Designing a minibinder against a phage gp6-like head-tail connector

A tryptophan on a loop near the C-terminus is the most distinctive residue of this site on the phage gp6-like head-tail connector protein from Pseudomonas. A tyrosine follows it, and the rest of the site runs largely across helices. All structures and binding effects here come from computation, not from measurement.

Target sequence: MSIQPTDLVSIERMREHLVIDSDDDSEDSLILLYASAALGWCLWFCDEPAWTVPAQVPAQVAIAMLLVLTDFYEHRSSQAEIQLYENKAAKAMLFSCRNWYGGPLPVEGSNGTGTA

Starting binder, 93 residues: GKPLLPSQYDPDSGIPMPPGISLKEIKDLFEEYGVSAADIAEAEALYRAAVKAYLEDREAFARAMKKIFSILLANGKYSASEQRAMAIAEEAQ

The two are predicted to dock like this:
């Protein structure tokens, strides 16, 4: 079962986050497209297979989804500085709930030179 | 046993592993969000302990990494837009 952005945050609350009037649904298709991309990236970043239904997804993922959605929405015509993994607030949220057990090795400034 | 490198993710799937994070990157992030020097020092101590634990106690590693970033969440100075996203997401679920 696929987790959808609207399982975590309603479209009305997404409009509120983007400072769009609550009754202005003219950009909903675009918002949902960006929110789907944002959520997909957030779930990839966390790499947590235990999250299979919406209730299991931490609020931090929903926060990060909204932050990345804002990047897409506010920069859609400029594109100049959108780098998904450079959204620091989103990364801070995701790092706090991320699956660190199965994630990549720690980085120490020198790859693979650690010893037992 | 040598530690596993980030490049040792499963190449058959073709899915790149999400990026790790270095101590320098953690400190830079904490400083950007205005976290105190004392909290940064605590995060550094947790990180160094987590790296030592990585091969022998993956649960302790995971707990330490989550603790580090919960310090950032609790003590960072976030923008009005970021605070609004937090409120909306917490209210939703």
């Amino acid at each position: 079962m696929s987790i959808q952005p609207t399982d975590l945050v309603s479209i009305e609350r997404m409009r509120e986050h983007l400072v769009i009037d609550s009754d202005d649904d003219s950009e909903d298709s675009l918002i949902l497209l960006y929110a789907s991309a944002a959520l997909g990236w957030c779930l990839w970043f966390c790499d947590e297979p235990a999250w299979t239904v919406p209730a299991q997804v931490p609020a931090q993922v929903a926060i990060a989804m909204l932050l990345v959605l804002t990047d897409f929405y506010e920069h859609r015509s400029s594109q100049a500085e959108i780098q998904l993994y450079e959204n620091k607030a989103a990364k801070a949220m995701l790092f706090s709930c991320r699956n660190w057990y199965g994630g990549p090795l720690p980085v120490e400034g020198s790859n693979g030179t650690g010893t037992a | 046993g040598k530690p596993l490198l980030p490049s040792q993710y499963d190449p058959d799937s073709g899915i790149p592993m999400p990026p790790g994070i270095s101590l320098k990157e953690i400190k830079d992030l904490f400083e950007e969000y205005g976290v105190s020097a004392a909290d940064i020092a605590e995060a550094e101590a947790l990180y160094r302990a987590a790296v030592k634990a990585y091969l022998e106690d993956r649960e302790a590693f995971a707990r330490a990494m989550k603790k580090i970033f919960s310090i950032l969440l609790a003590n960072g100075k976030y923008s009005a837009s970021e605070q609004r996203a937090m409120a909306i997401a917490e209210e939703a679920q």

At the start, binder helix 3 lies against target Trp100 and the stretch from Ala92 to Ser96. Helix 4 covers target Ile63, Leu66 and Leu67, and helix 1 meets target Lys88. Each step makes substitutions in the running best and is compared with it.

The F61Y/E82Y/Q93L variant is predicted to leave the binder far less able to bind the target. It has no reliable pose, so its new contacts are unknown. Binder Phe61 originally rests on target Trp100, and Glu82 on target Leu67 and Ala89, while Gln93 has no steady partner. An added hydroxyl at 61 or a bulky ring at 82 may fit poorly, but the effects cannot be separated. None is kept.

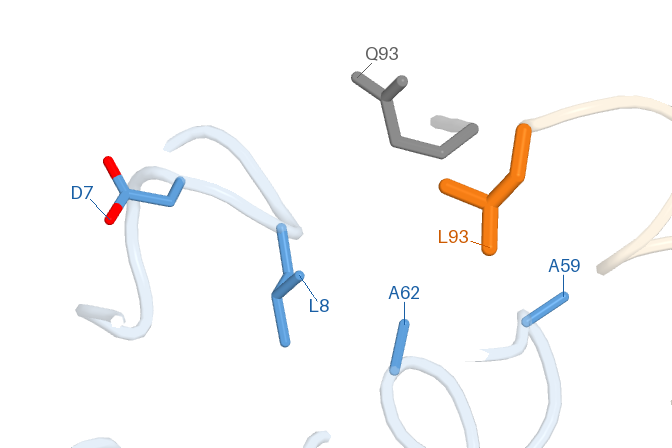
Q93L near target Leu8, Ala59 and Ala62, with the old side chain gray, the new one orange and target residues blue. In every panel, a dashed line is a polar contact in that particular model; the discussion ignores those that don't recur across predictions.

The S22Y/Y33G/Y47L/A85T variant shows greatly reduced predicted binding, again without a dependable pose, and is dropped. Glycine removes the binder's Tyr33 side chain, which lies on target Lys88 and Ala89 and hydrogen bonds to the latter's backbone. Threonine adds a branch where binder Ala85 sits against target Leu66 and Leu67. Either could do harm. Binder Ser22 and Tyr47 have little or no target contact to lose.

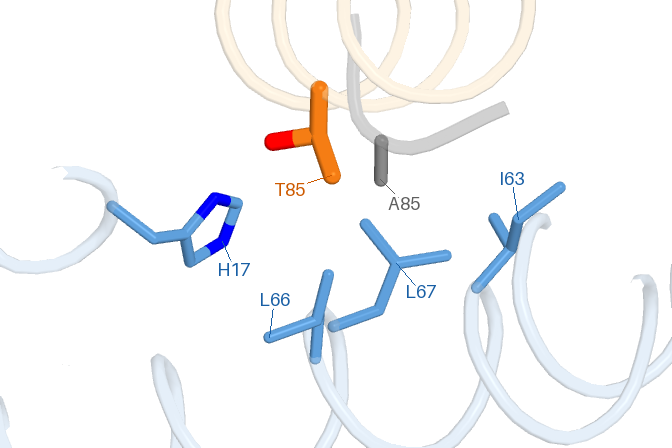
A85T beside target His17, Ile63, Leu66 and Leu67.

The model says P16N/L23M/E59D/E91D leaves the interface about as strong as before. Binder Asp91, though shorter than glutamate, still forms the salt bridge to target Arg13. The other three positions at most graze the target before and after, which probably explains the tolerance. The starting design remains the running best.

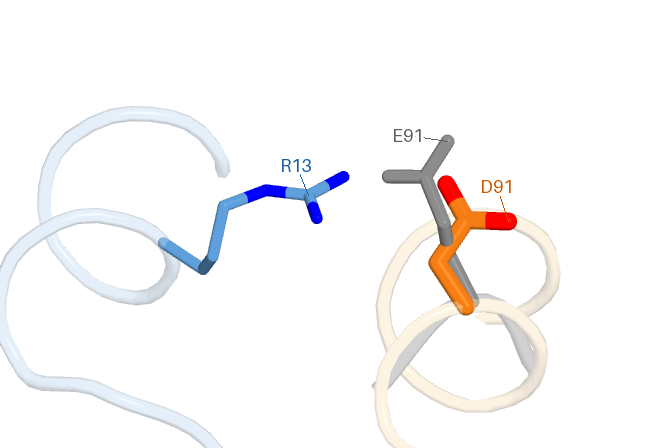
E91D beside target Arg13.

A62G is expected to leave the binder about as able to bind. Binder Ala62, in helix 3, rests on target Trp100, whereas glycine only brushes Trp100 and Tyr101. The pose shifts, and binder Pro19 loses its backbone hydrogen bond to target Arg98. The methyl group seems dispensable, but its removal is not carried forward.

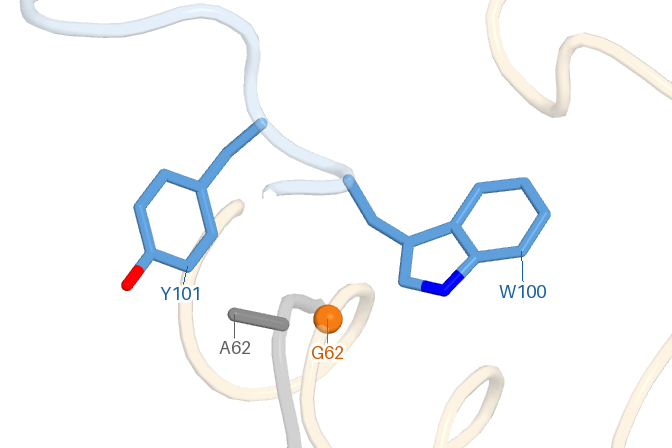
A62G beside target Trp100 and Tyr101.

The G1M/F69I/A89F variant shows a steep fall in predicted binding and no settled pose, so it is discarded. Binder Phe69 spans target Phe95, Ser96 and Trp100, a reach that isoleucine may lack. Binder Ala89 fits against target Ala62 and Ile63, where a phenyl ring could be too large. Gly1 has no steady contact. No single substitution can be blamed.

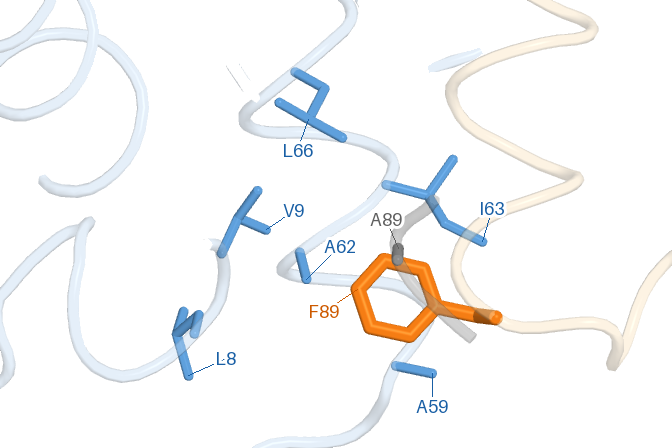
A89F among target Leu8, Val9, Ala59, Ala62, Ile63 and Leu66.

The model says E91Q strengthens the interface. In helix 4, the salt bridge to target Arg13 becomes a hydrogen bond from the neutral amide. Elsewhere, binder Tyr54 gains contact with target Pro104 and hydrogen bonds to the backbone of Gly103 and Leu105. These may account for the gain, though the contacts do not explain how a change at 91 produces them. This variant becomes the running best.

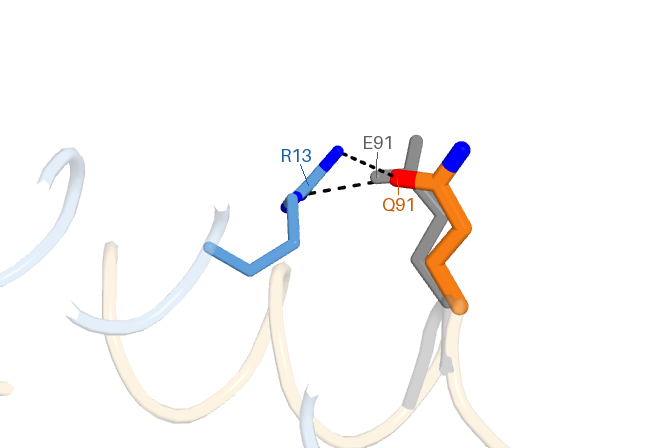
E91Q beside target Arg13.

A62N/S81R/Q91E is predicted to make little difference to binding. Binder Asn62 lies on target Trp100 and hydrogen bonds to its backbone, where alanine has only slight contact in the running best. Binder Ser81 merely grazes target His17, but arginine reaches across Thr70 to a salt bridge with Glu74. Binder Glu91 restores the Arg13 salt bridge. Losses may offset these additions: binder Tyr54 leaves target Pro104 and Leu105, and Val51 leaves target Glu108. The running best stands.

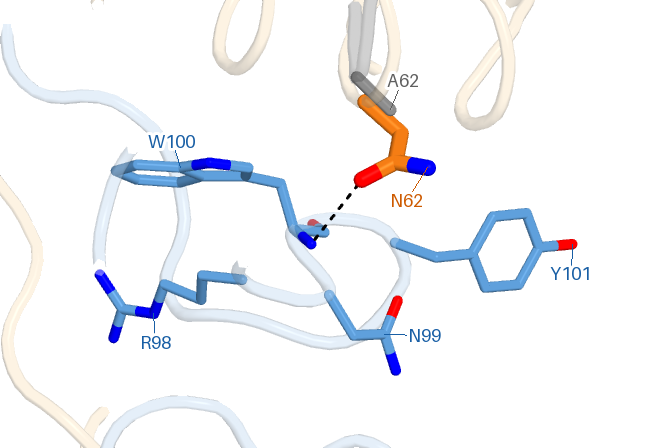
A62N beside the target loop from Arg98 to Tyr101.

The L4F/E59M/A62N/S81R variant shows improved predicted binding. Binder Asn62 and Arg81 repeat their bonds to target Trp100 and Glu74. Binder Phe4 lies on target Arg98, whereas leucine only skims Tyr101 and Gly102. Binder Met59 extends the glutamate's contact with target Tyr101 to Leu105 and Pro106, a greasy patch that plausibly suits a flexible nonpolar chain. The pose shifts, trading away a few contacts, including binder Met17 with target Pro104. The result differs from the previous step, but positions 4, 59 and 91 all differ too, so credit cannot be assigned. All four substitutions enter the running best.

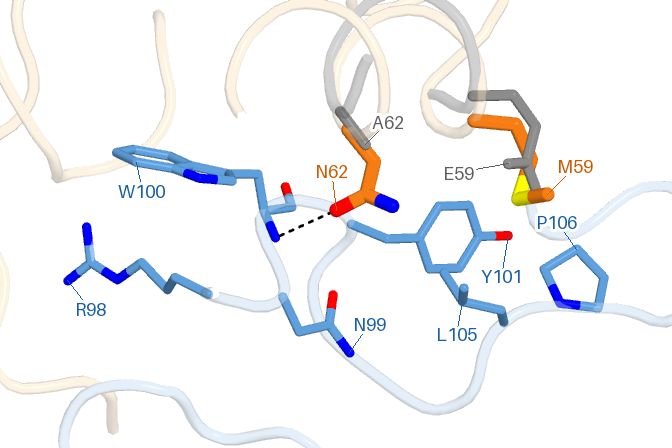
A62N and E59M beside target Trp100, Tyr101, Leu105 and Pro106.

The model says K2R/P3A/M59W weakens the interface. Binder Arg2 keeps the lysine's salt bridge to target Asp47, but Ala3 loses the proline's contact with target Trp44 and Phe45. Binder Trp59 touches target Tyr101 and Pro106 yet misses Leu105. The lost nonpolar packing may outweigh new contacts from binder Phe4 and Arg58 to target Gly102. The variant is set aside.

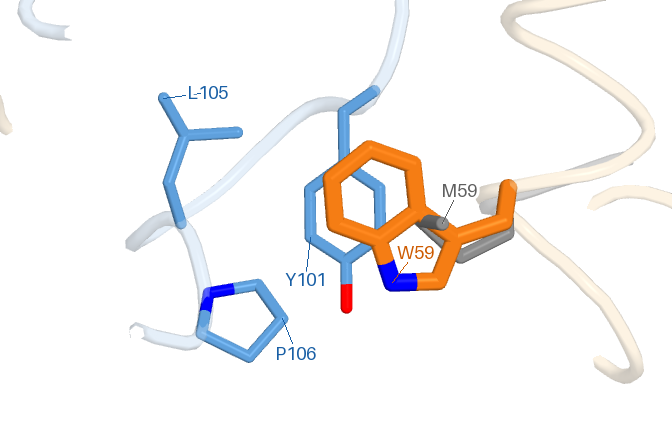
M59W beside target Tyr101, Leu105 and Pro106.

G20L/E32L/Q91E is expected to leave the binder roughly as able to bind. Binder Leu32 still lies along target Lys88 without the glutamate's salt bridge, and Leu20 loses the glycine's faint contact with target Arg98. Binder Glu91 regains its salt bridge to target Arg13, while Arg84 swaps a hydrogen bond to the target His17 backbone for a salt bridge with Glu16. Gains and losses may cancel, and nothing is kept.

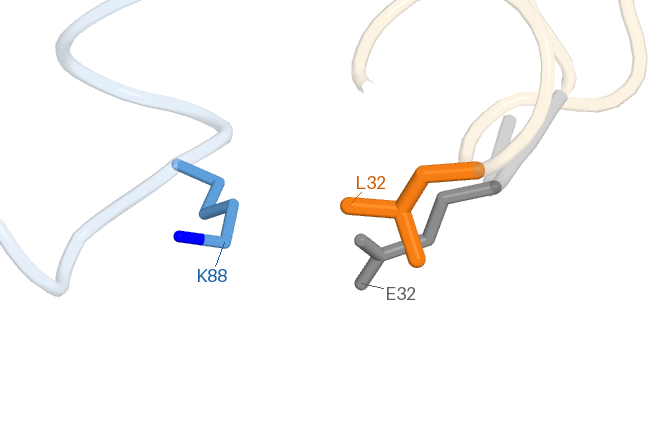
E32L beside target Lys88.

The F4L/R58K/K66N/L73S variant shows sharply reduced predicted binding. Binder Leu4 gives up the phenylalanine's contact with target Arg98. Lys58 still touches target Tyr101 but lacks the arginine's hydrogen bonds to it. Ser73 hardly reaches target Met93 and Ser96, which leucine covers along with Gln60. Binder Asn66 loses the lysine's contact with target Cys97 and adds hydrogen bonds to the backbone of Phe95, Ser96 and Arg98, evidently without making up the deficit. The running best is unchanged.

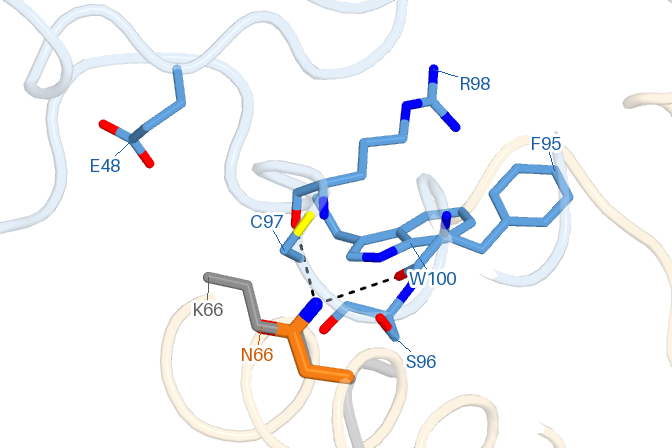
K66N beside target Phe95, Ser96, Cys97 and Arg98.

The model says R58K/K66N/E82F weakens the interface. Binder Lys58 and Asn66 behave as in the previous step. Phe82 adds target Met93 to the glutamate's contacts with Leu67 and Ala89, but helix 3 loosens: binder Phe69, Leu72 and Leu73 lose target Trp100, Ala92 and Ser96, respectively. The shared R58K/K66N pair is a suspect in both steps, although neither isolates it. This variant is also dropped.

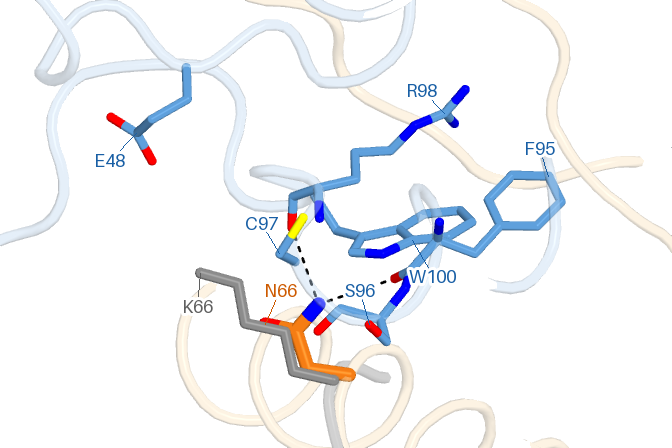
K66N near target Glu48 and the stretch from Phe95 to Arg98.

G20P/L29D/L73R is predicted to leave the binder much less able to bind, with no trustworthy pose. Aspartate removes the nonpolar contact of binder Leu29 with target Lys88. Arginine puts a long charged chain where binder Leu73 meets target Met93, and proline restricts the binder loop near target Arg98. Any of these could contribute, and none is retained.

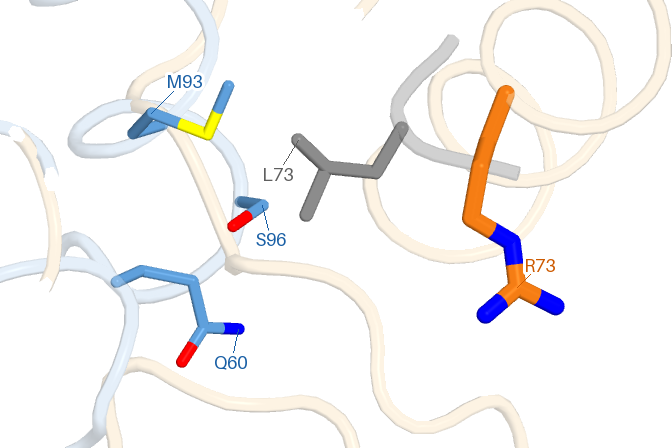
L73R, with the variant laid onto the earlier design's pose, near target Gln60, Met93 and Ser96.

The L55P/L73A/Q91E variant shows improved binding in the prediction. Binder Ala73 keeps only target Met93 of the leucine's three partners, and position 55 has no steady contact before or after. Binder Glu91 re-forms the salt bridge to target Arg13. Binder Asn62 gains a hydrogen bond to the target Tyr101 backbone, while Met59 loses target Leu105. The contacts do not clearly explain the gain, since the same two bonds also appear with G20L/E32L/Q91E. Proline may stiffen the binder loop, or alanine may let helix 3 settle. All three substitutions join the running best.

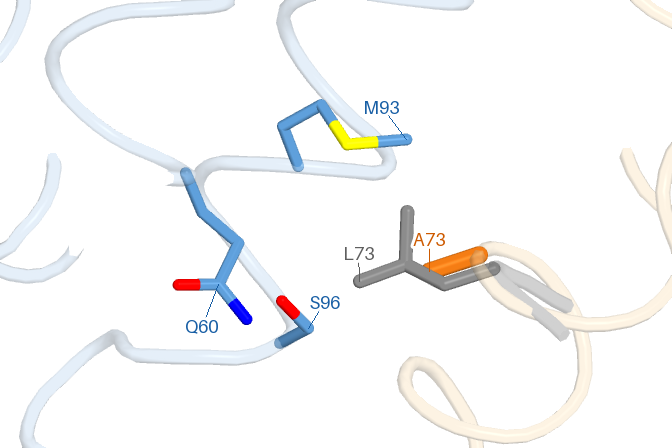
L73A beside target Gln60, Met93 and Ser96.

The model says S70E leaves the interface essentially intact. Serine and glutamate at this helix 3 position both only skim target Ser96, so the added charge appears to find no partner. The running best keeps serine.

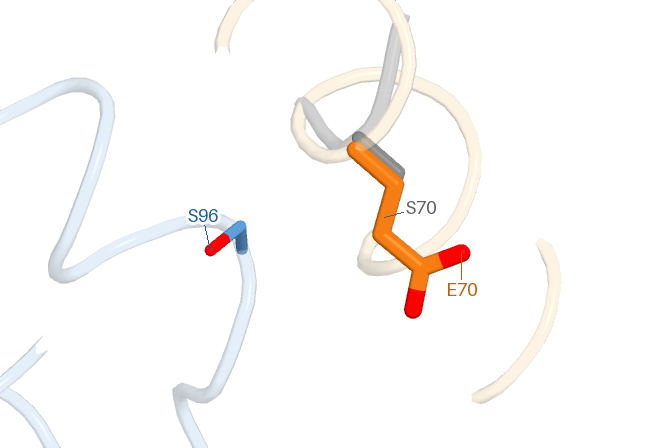
S70E beside target Ser96.

Y78I is expected to leave the binder far less able to bind. Binder Tyr78, in the loop before helix 4, lies on target Ala89 and Met93, while isoleucine makes no steady contact. Binder Glu32 and Tyr33 also lose packing against target Lys88, and Tyr33 against Ala89, despite small gains along helix 4. This lone substitution suggests that the ring both covers the target helix and supports the neighboring contacts of binder helix 1. Tyrosine stays.

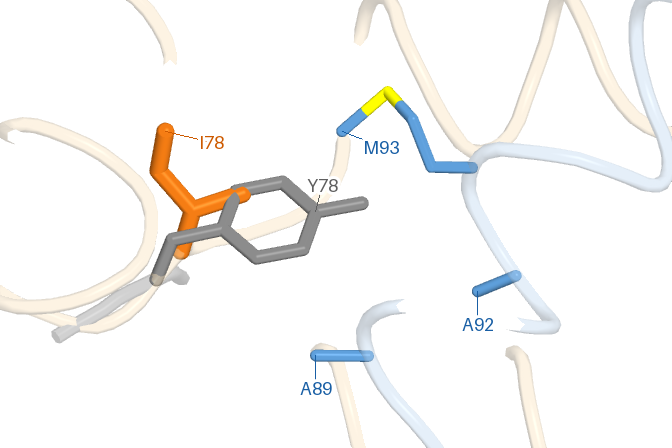
Y78I beside target Ala89, Ala92 and Met93.

The best design overall carries L4F/L55P/E59M/A62N/L73A/S81R, with position 91 back at glutamate. Its modelled interface is confident, and its predicted binding is far better than that of the starting design.

Final sequence: GKPFLPSQYDPDSGIPMPPGISLKEIKDLFEEYGVSAADIAEAEALYRAAVKAYPEDRMAFNRAMKKIFSILAANGKYSAREQRAMAIAEEAQ

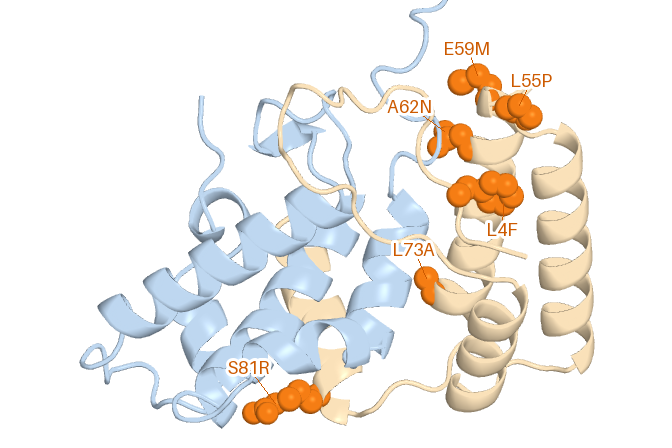
The final complex, with the target pale blue, the binder pale orange and side chains that differ from the start as orange spheres.

The predictions favor a binder that surrounds target Trp100 with the nonpolar Phe61, Met65 and Phe69, and engages the target's Trp100 and Tyr101 through hydrogen bonds from Arg58 and Asn62, with Met59 reaching Pro106. Over target Lys88 to Met93 they favor aromatic rings at binder positions 33 and 78, with the clearest evidence for Tyr78, and accept a small alanine at 73. Binder Pro18 and Pro19 cover target Trp44 and Phe45, while Ala85, Met86, Ile88 and Ala89 fit the nonpolar patch around target Ile63 and Leu66. At the edges, binder Glu32, Arg81 and Arg84 pair with target Lys88, Glu74 and Glu16. Opposite target Arg13, binder position 91 accepts glutamate, aspartate or glutamine.

The predictions argue most directly against replacing Tyr78 with isoleucine. With less certainty, because the substitutions come in groups, they disfavor enlarging binder Ala85 or Ala89, putting a ring at 82, placing serine or arginine at 73, combining R58K with K66N, and removing the rings of Pro3, Tyr33 or Phe69.